The target is a DUF1450 domain-containing protein from unclassified Candidatus Arthromitus.

Target sequence: MKKIDICESNFALGTDKVVEELEKSNEFEVEVHGCLGYCGECCESLFVLLDGKMIAADSPEKLLEEINNNK

Starting antibody Fv, numbered sequentially along each chain: VH: EVQLVESGGGLVQPGGSLRLSCAASGFDISKVYMHWVRQAPGKGLEWVASINTRRGSTYYADSVKGRFTISADTSKNTAYLQMNSLRAEDTAVYYCARLATLLGDDYWGQGTLVTVSS VL: DIQMTQSPSSLSASVGDRVTITCRASQSISNYLAWYQQKPGKAPKLLIYSASRLASGVPSRFSGSRSGTDFTLTISSLQPEDFATYYCQQSESNEYTFGQGTKVEIK

Backbone model:
């Protein structure tokens, strides 16, 4: 089972919708963290860590597509 | 390996009650969606109920609202379907499932038969 | 709520035939559409998720597509193990409506 790590501060950009879809998935162990160390000015897009690899996009829908493409 | 195992099906008279159990293994049910889907003999699939165990939210098909209650006991890694005021049209095989969405796979139990008959 | 109208309700086909099954949603569901295969006495099995993505271990002869609220499952060359009943399922809402099913029978 693949692991997805999500930064809670990224919810302001819309990753909470991504978490909702990930909770429905059977493929991922999902962990939401208060801070992953990427939350500063260097992270201005929606992102997750998929098995430690950053996957980023500019919308929740595109992030879900990128997760599907990289899983 | 993920497994879902239903139990608690049987014969019951109209107006009666029955509680189905779904024992999960291979994953923790504390932060997931779980579903019940039924199939009447010779008929198609009908979604019955869902629970989001992280938030405690529950959702029901109109055909069972007010009569059925989905719940989960995370300490036992088990979901339940409490069925009250049963009717003949509730006769079906009941599956515990995790249904597919945008992100992937499904899991189904073997099904448990509920027969509602006089 | 969201109704899924599946057609045809049944069809007869021969091994090697191209088979097309359609499902129409009563409103937009984006790509929240899955296709399942069910054989008698068994639980359903996922074939397609997100309208067009092939599930793990499913042969490439299966494909899904979307045009607006119309969704299509295609089997490019029917095999003996493909005789089964097929269901579409929407997951856009928190109600997970299934189509009524399509039985694919041997001709």
């Amino acid at each position: 089972m693949k692991k997805i790590d999500i930064c809670e501060s990224n919810f302001a950009l819309g990753t909470d919708k991504v978490v909702e879809e990930l909770e429905k998935s059977n493929e991922f162990e999902v962990e939401v963290h208060g801070c992953l160390g990427y939350c500063g000015e260097c992270c201005e897009s929606l992102f997750v860590l998929l098995d430690g690899k950053m996957i980023a996009a500019d919308s929740p829908e595109k992030l879900l597509e990128e997760i599907n493409n990289n899983k | 390996e993920v497994q879902l195992v239903e139990s608690g099906g049987g014969l019951v008279q109209p107006g009666g009650s029955l509680r189905l159990s779904c024992a999960a293994s291979g994953f923790d049910i504390s932060k997931v969606y779980m579903h019940w889907v039924r199939q009447a003999p010779g008929k198609g699939l009908e979604w019955v109920a869902s629970i989001n165990t992280r938030r405690g939210s529950t959702y029901y098909a109109d055909s069972v609202k007010g009569r059925f209650t989905i719940s989960a006991d995370t300490s036992k890694n088990t979901a339940y379907l409490q069925m009250n005021s049963l009717r003949a049209e509730d006769t079906a095989v009941y599956y515990c499932a995790r249904l597919a969405t945008l992100l992937g796979d499904d899991y189904w139990g073997q099904g448990t038969l509920v027969t509602v008959s006089s | 709520d969201i109704q899924m109208t599946q057609s045809p309700s049944s069809l007869s086909a021969s091994v090697g035939d191209r088979v097309t099954i359609t499902c129409r949603a009563s409103q937009s569901i984006s790509n929240y559409l899955a296709w399942y295969q069910q054989k008698p006495g068994k639980a359903p099995k996922l074939l397609i998720y997100s309208a067009s993505r092939l599930a793990s271990g499913v042969p490439s002869r299966f494909s899904g597509s979307r045009s607006g609220t119309d969704f299509t499952l295609t089997i490019s060359s029917l095999q003996p193990e493909d005789f089964a009943t097929y269901y579409c399922q929407q997951s856009e809402s928190n109600e997970y409506t299934f189509g009524q099913g399509t039985k694919v029978e041997i001709k």

The structures and outcomes described here come from prediction, with no affinity measured.

Summary for heavy-chain R55->H: a neutral change in predicted binding. In the starting design, the first reference, this CDR-H2 arginine forms a salt bridge with E23 on a target helix. Histidine, shorter and mostly uncharged, only grazes that glutamate. The bridge seems dispensable here, perhaps because heavy-chain R54 pairs with the same carboxylate. The reference keeps R55.

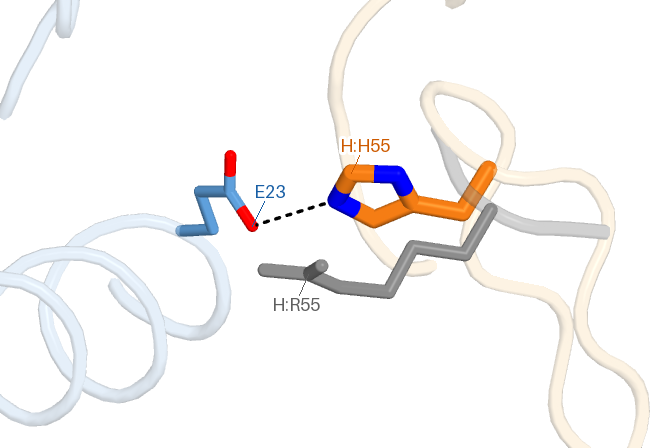
Heavy-chain R55->H beside target E23, with the old side chain in gray, the new one in orange and the target in blue. The close-ups each come from a single predicted structure, whose polar contacts are dashed; the text follows the consensus of the predictions, so the two can differ.

For the heavy-chain R54->N/R98->T variant, the interface with the target is predicted to bind better. In CDR-H2, N54 replaces a salt bridge and packing against target E23 with a hydrogen bond. In CDR-H3, T98 still packs and hydrogen-bonds with target N26 but gives up arginine's bond to the backbone of target S25. Heavy-chain G104 gains a backbone hydrogen bond to target E27. Smaller polar residues may let the loops settle more comfortably, though neither mutation can be credited alone. This candidate becomes the reference.

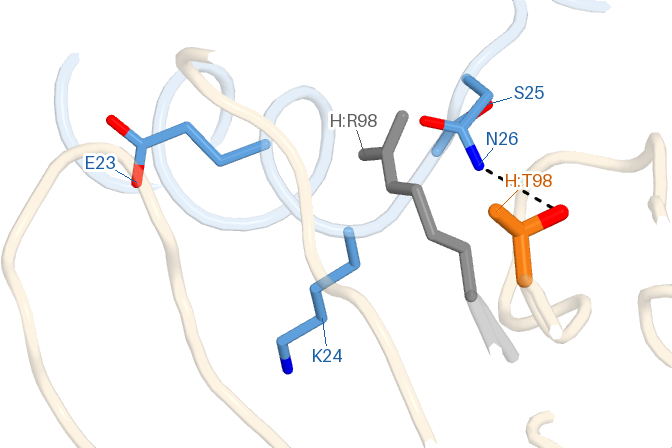
Heavy-chain R98->T with target E23, K24, S25 and N26.

Heavy-chain A100->G appears, in the model, to impair binding to the target severely. The CDR-H3 alanine has no consistent contact with the target, yet without its methyl group no reliable complex is predicted. Contacts do not explain this. Glycine's extra flexibility may unsettle the loop in this particular setting, and the mutation is dropped.

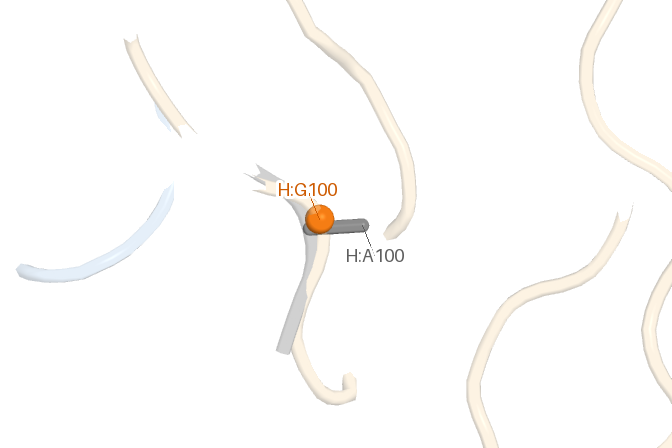
Heavy-chain A100->G, with no target residue near enough to draw.

Summary for heavy-chain T98->R/T101->V/light-chain N94->L: a large predicted setback. In the reference, heavy-chain T98 hydrogen-bonds to target N26, while heavy-chain T101 packs against target K24 and light-chain N94, in CDR-L3, brushes it. The candidate has no dependable placement and is discarded. The starting design accommodated R98, so suspicion falls partly on making the lysine's surroundings less polar, but the effects cannot be separated.

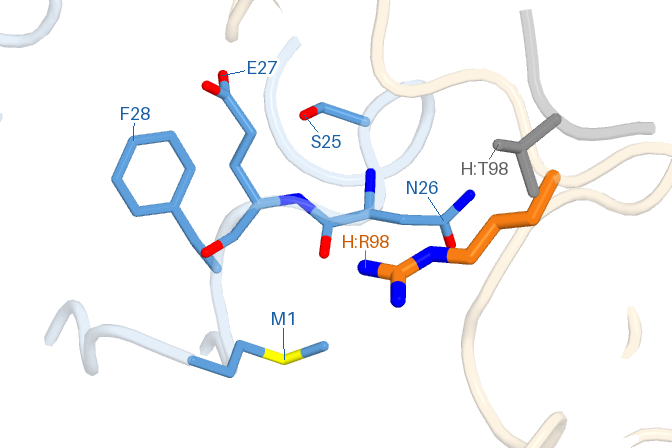
Heavy-chain T98->R laid onto the reference pose, with target M1 and S25 to F28.

For the heavy-chain V32->Q/Y33->R/R55->T variant, the interface is predicted to bind far worse, and the model cannot settle on a complex. In CDR-H1, V32 only skims the target, but Y33 packs against target E23 and K24 and shares a backbone hydrogen bond with E23. Arginine there removes the ring and could put positive charge beside the lysine. This is a plausible cause, although R55's salt bridge is removed too. The reference stands.

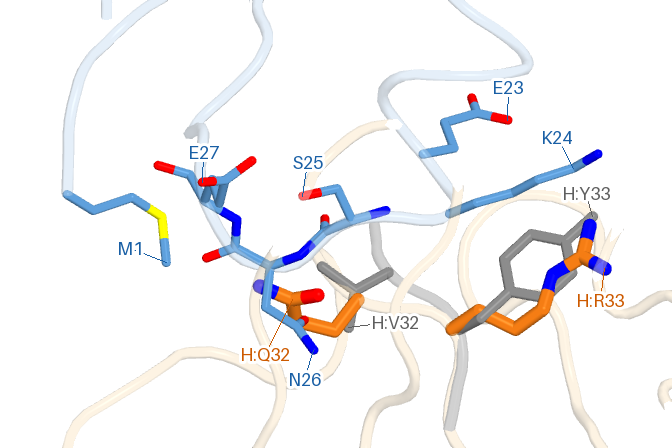
Heavy-chain V32->Q and Y33->R laid onto the reference pose, with target M1 and E23 to E27.

Heavy-chain T53->L appears to impair predicted binding to the target. Neither residue at this CDR-H2 position makes a lasting target contact, but neighboring heavy-chain N52 loses its hydrogen bond to target E23. The effect is probably indirect, through the shape of the loop in this background. The candidate is set aside.

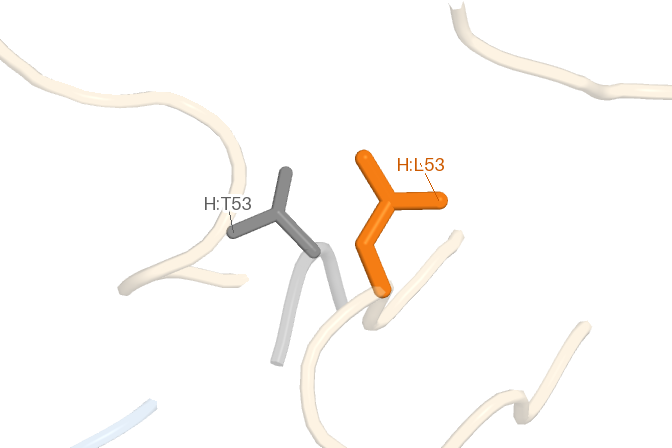
Heavy-chain T53->L, with no target residue within drawing range.

Summary for heavy-chain F27->L/Y33->R/L103->R: a major setback in the prediction, with no credible complex. F27, in CDR-H1, has only a glancing contact with target M1, and Y33 again loses its ring. L103, in CDR-H3, normally nestles among target L22, S25, F28 and L64. Burying a charge in that largely hydrophobic patch should be costly, although Y33->R could also account for the result. None of these mutations is kept.

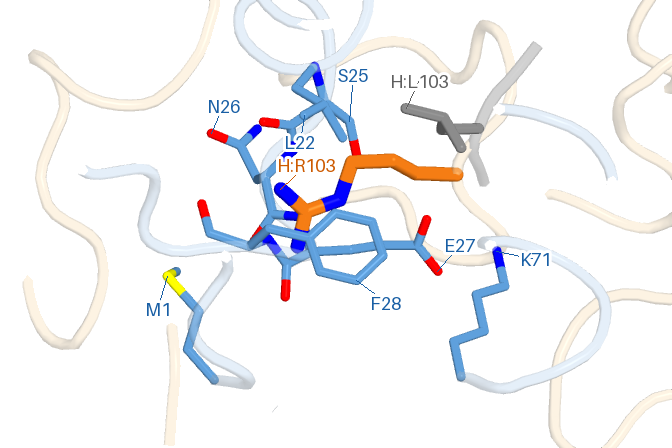
Heavy-chain L103->R laid onto the reference pose, with target M1, L22, S25 to F28 and K71.

For the heavy-chain Y33->P/L102->A variant, the modelled interface binds much worse and has no well-defined arrangement. Proline removes the aromatic surface against target E23 and K24 and constrains a backbone that hydrogen-bonds to E23. L102, in CDR-H3, bonds to target N68 through its backbone, which alanine could in principle still do. Proline is therefore the likelier cause, though it is not tested alone. The reference is unchanged.

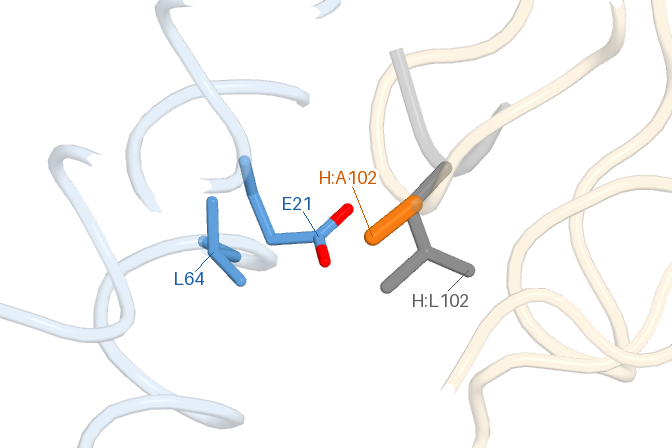
Heavy-chain L102->A with target E21 and L64.

Heavy-chain Y33->W/T53->L/L102->M appears to improve predicted binding to the target greatly. W33 packs against target E20 and K24, where tyrosine lay against E23 and K24. The flexible M102 retains the backbone bond to target N68 and adds packing on target E21. Heavy-chain V32 and A100 also close in on target K24, while heavy-chain N52 and T98 lose their hydrogen bonds to the target.

Broader packing along the helix plausibly outweighs those losses. L53 still makes no steady contact and was unfavorable alone, so it may be a passenger. All three mutations enter the reference.

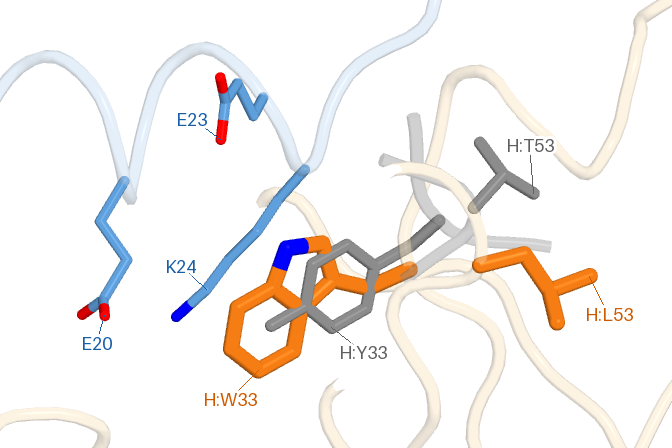
Heavy-chain Y33->W and T53->L with target E20, E23 and K24.

Summary for heavy-chain W33->Y: a large setback for predicted binding. Tyrosine returns to target E23 and K24, giving up the packing on E20. Heavy-chain L103 gains contact with target S25, but light-chain N31 loses its packing and light-chain Y32 its hydrogen bond with target E61. This single reversion shows that the reference depends on tryptophan, whose larger ring may help seat both chains. W33 stays.

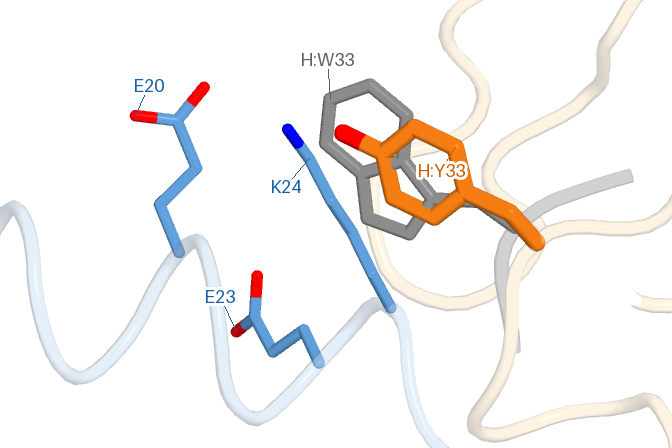
Heavy-chain W33->Y with target E20, E23 and K24.

For the heavy-chain V32->S variant, the interface is expected to bind about the same. Valine packs against target K24, S25 and N26, whereas the smaller serine only skims this region. Heavy-chain W33 gains packing on target E23, and light-chain S30 and N31 lose theirs on target E61. These shifts may cancel, suggesting that valine's packing is not essential. The reference retains V32.

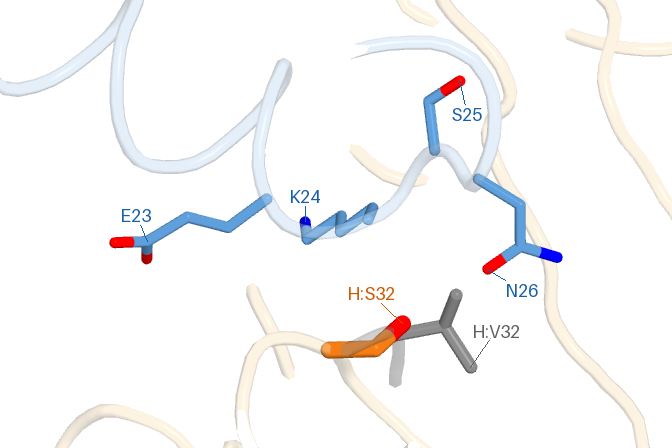
Heavy-chain V32->S with target E23, K24, S25 and N26.

Heavy-chain A100->G, applied to the present reference, appears to improve modelled binding to the target. Alanine here packs against target K24 and S25, and glycine exchanges that packing for a backbone-to-backbone hydrogen bond with K24. Heavy-chain W33 gains packing and a backbone bond with target E23, and heavy-chain T98 recovers its bond to target N26. Heavy-chain V32 and light-chain S30 lose some packing.

The same mutation was strongly unfavorable before Y33->W/T53->L/L102->M. With the loop now against the target, removing the methyl group may permit a closer backbone approach, where earlier it may only have added flexibility. This candidate becomes the reference.

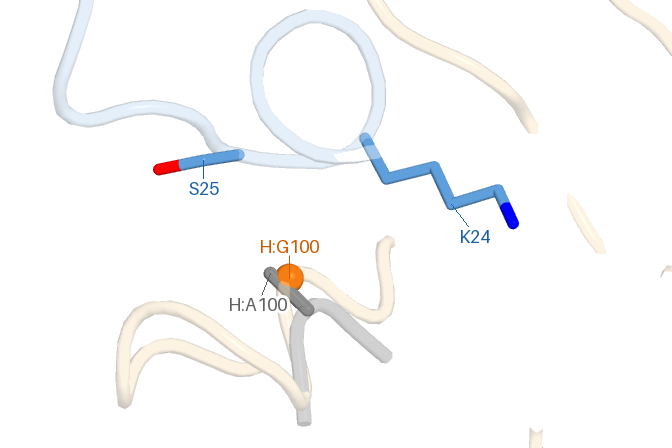
Heavy-chain A100->G with target K24 and S25.

Summary for heavy-chain K31->F: a neutral change, as computed. Both lysine and phenylalanine at this CDR-H1 position make only marginal contact with target E23. Exchanging a charge for a ring probably matters little because the side chain lies at the rim of the interface. K31 is retained.

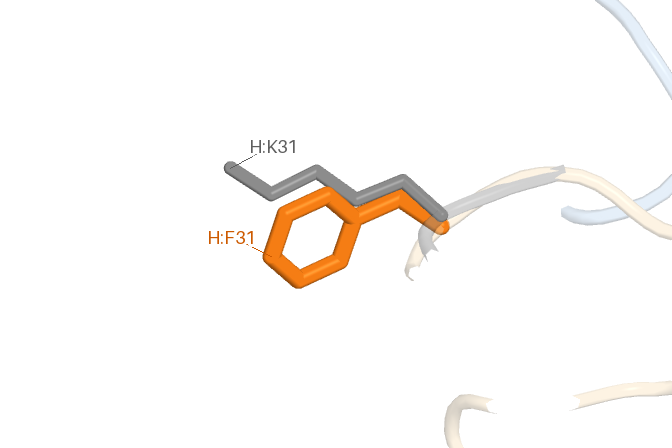
Heavy-chain K31->F, with no target residue close enough to show.

For the heavy-chain W33->Y/light-chain R53->S variant, the interface is predicted to bind far worse, with no trustworthy placement. W33 had covered target E20, E23 and K24. Light-chain R53, in CDR-L2, had formed a salt bridge with target E65, packed on N68 and hydrogen-bonded to N69, a span too long for serine. Since W33->Y was already very unfavorable alone, serine's share is unknown. The reference holds.

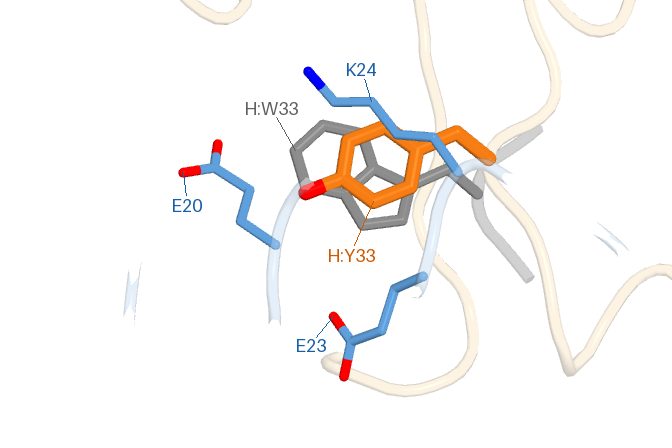
Heavy-chain W33->Y shown against target E20, E23 and K24.

Heavy-chain L103->F/D105->R/light-chain Y49->L appears to impair predicted binding sharply, leaving the complex unresolved. Phenylalanine may be too bulky for leucine's niche among target L22, S25 and F28. Heavy-chain D105 sits near the like-charged target E27, which makes arginine look attractive, but the aspartate also hydrogen-bonds to target S25 and the backbone of N26. Leucine cannot reproduce the hydrogen bond from light-chain Y49, a framework residue, to target K71. Any of these could contribute, and none is adopted.

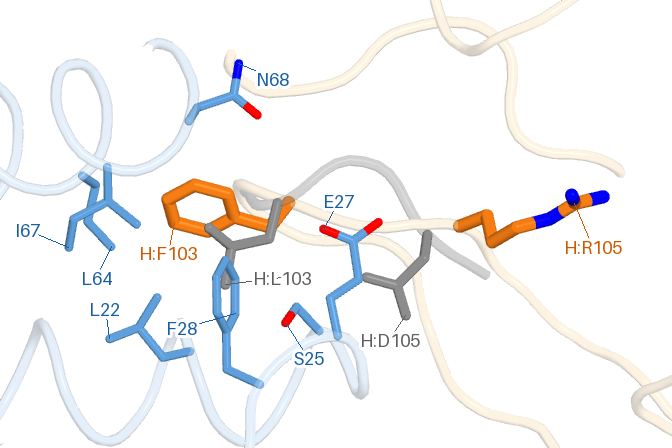
Heavy-chain L103->F and D105->R with target L22, S25, E27, F28, L64, I67 and N68.

Summary for heavy-chain Y59->F/light-chain Y32->P/R53->F: a large predicted setback. Heavy-chain Y59, in CDR-H2, had only slight contact with target E20. In CDR-L1, proline keeps packing on target E61 but loses tyrosine's hydrogen bond to it and its packing on target K17 and E21. Light-chain F53 lies against target E65, N68 and N69 without arginine's salt bridge or hydrogen bond.

The backbone bonds from heavy-chain G100 to target K24 and from light-chain E92 to target K17 also disappear, as does heavy-chain M102's packing on target E21. The light-chain mutations probably loosen the wider interface, and the reference is kept.

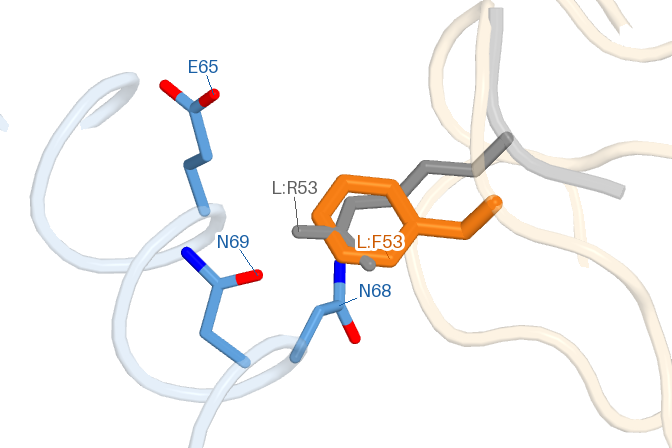
Light-chain R53->F with target E65, N68 and N69.

The best design overall carries heavy-chain Y33->W/T53->L/R54->N/R98->T/A100->G/L102->M with an unchanged light chain. It is predicted to bind far better than the starting design, through a confidently modelled interface.

Its sequence: VH: EVQLVESGGGLVQPGGSLRLSCAASGFDISKVWMHWVRQAPGKGLEWVASINLNRGSTYYADSVKGRFTISADTSKNTAYLQMNSLRAEDTAVYYCATLGTMLGDDYWGQGTLVTVSS VL: DIQMTQSPSSLSASVGDRVTITCRASQSISNYLAWYQQKPGKAPKLLIYSASRLASGVPSRFSGSRSGTDFTLTISSLQPEDFATYYCQQSESNEYTFGQGTKVEIK

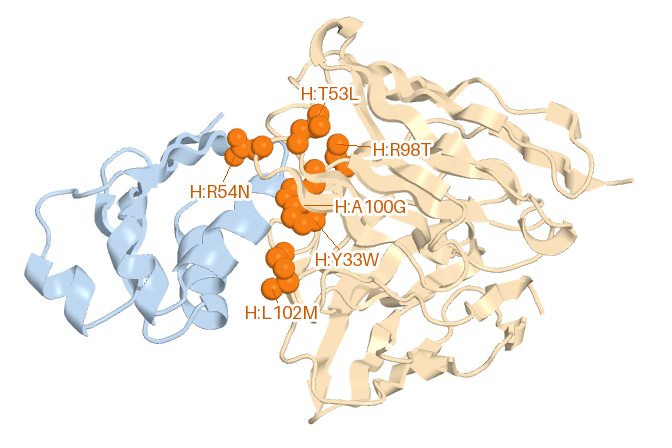
The whole final complex, with the target pale blue, the binder pale orange and the side chains that differ from the start as orange spheres.

The predictions favor a binder that covers the target's helical E20, E23 and K24 with a large aromatic side chain. Tryptophan at heavy-chain 33 is the best-supported choice, clearly ahead of tyrosine. In CDR-H3, they favor glycine at 100 for a backbone bond to target K24, but only in the background containing W33, L53 and M102. Methionine at heavy-chain 102 lies against target E21 and L64, and leucine at 103 fills the patch around target L22 and F28, though neither is tested alone.

Around this core, the favored design uses small polar residues: heavy-chain N54 at target E23, and heavy-chain T98 and D105 along the target's S25 to E27 loop. Light-chain Y32, Y49 and R53 supply hydrogen bonds and charge pairing to target E61, K71, E65 and N69. Heavy-chain 31, 32 and 55 each tolerate the single substitution tried.

The predictions disfavor candidates with arginine or proline at heavy-chain 33, with charge or extra bulk at heavy-chain 103, or without those polar light-chain contacts, although this evidence comes from combined mutations. They also argue against assuming that a mutation's effect carries over from one background to another.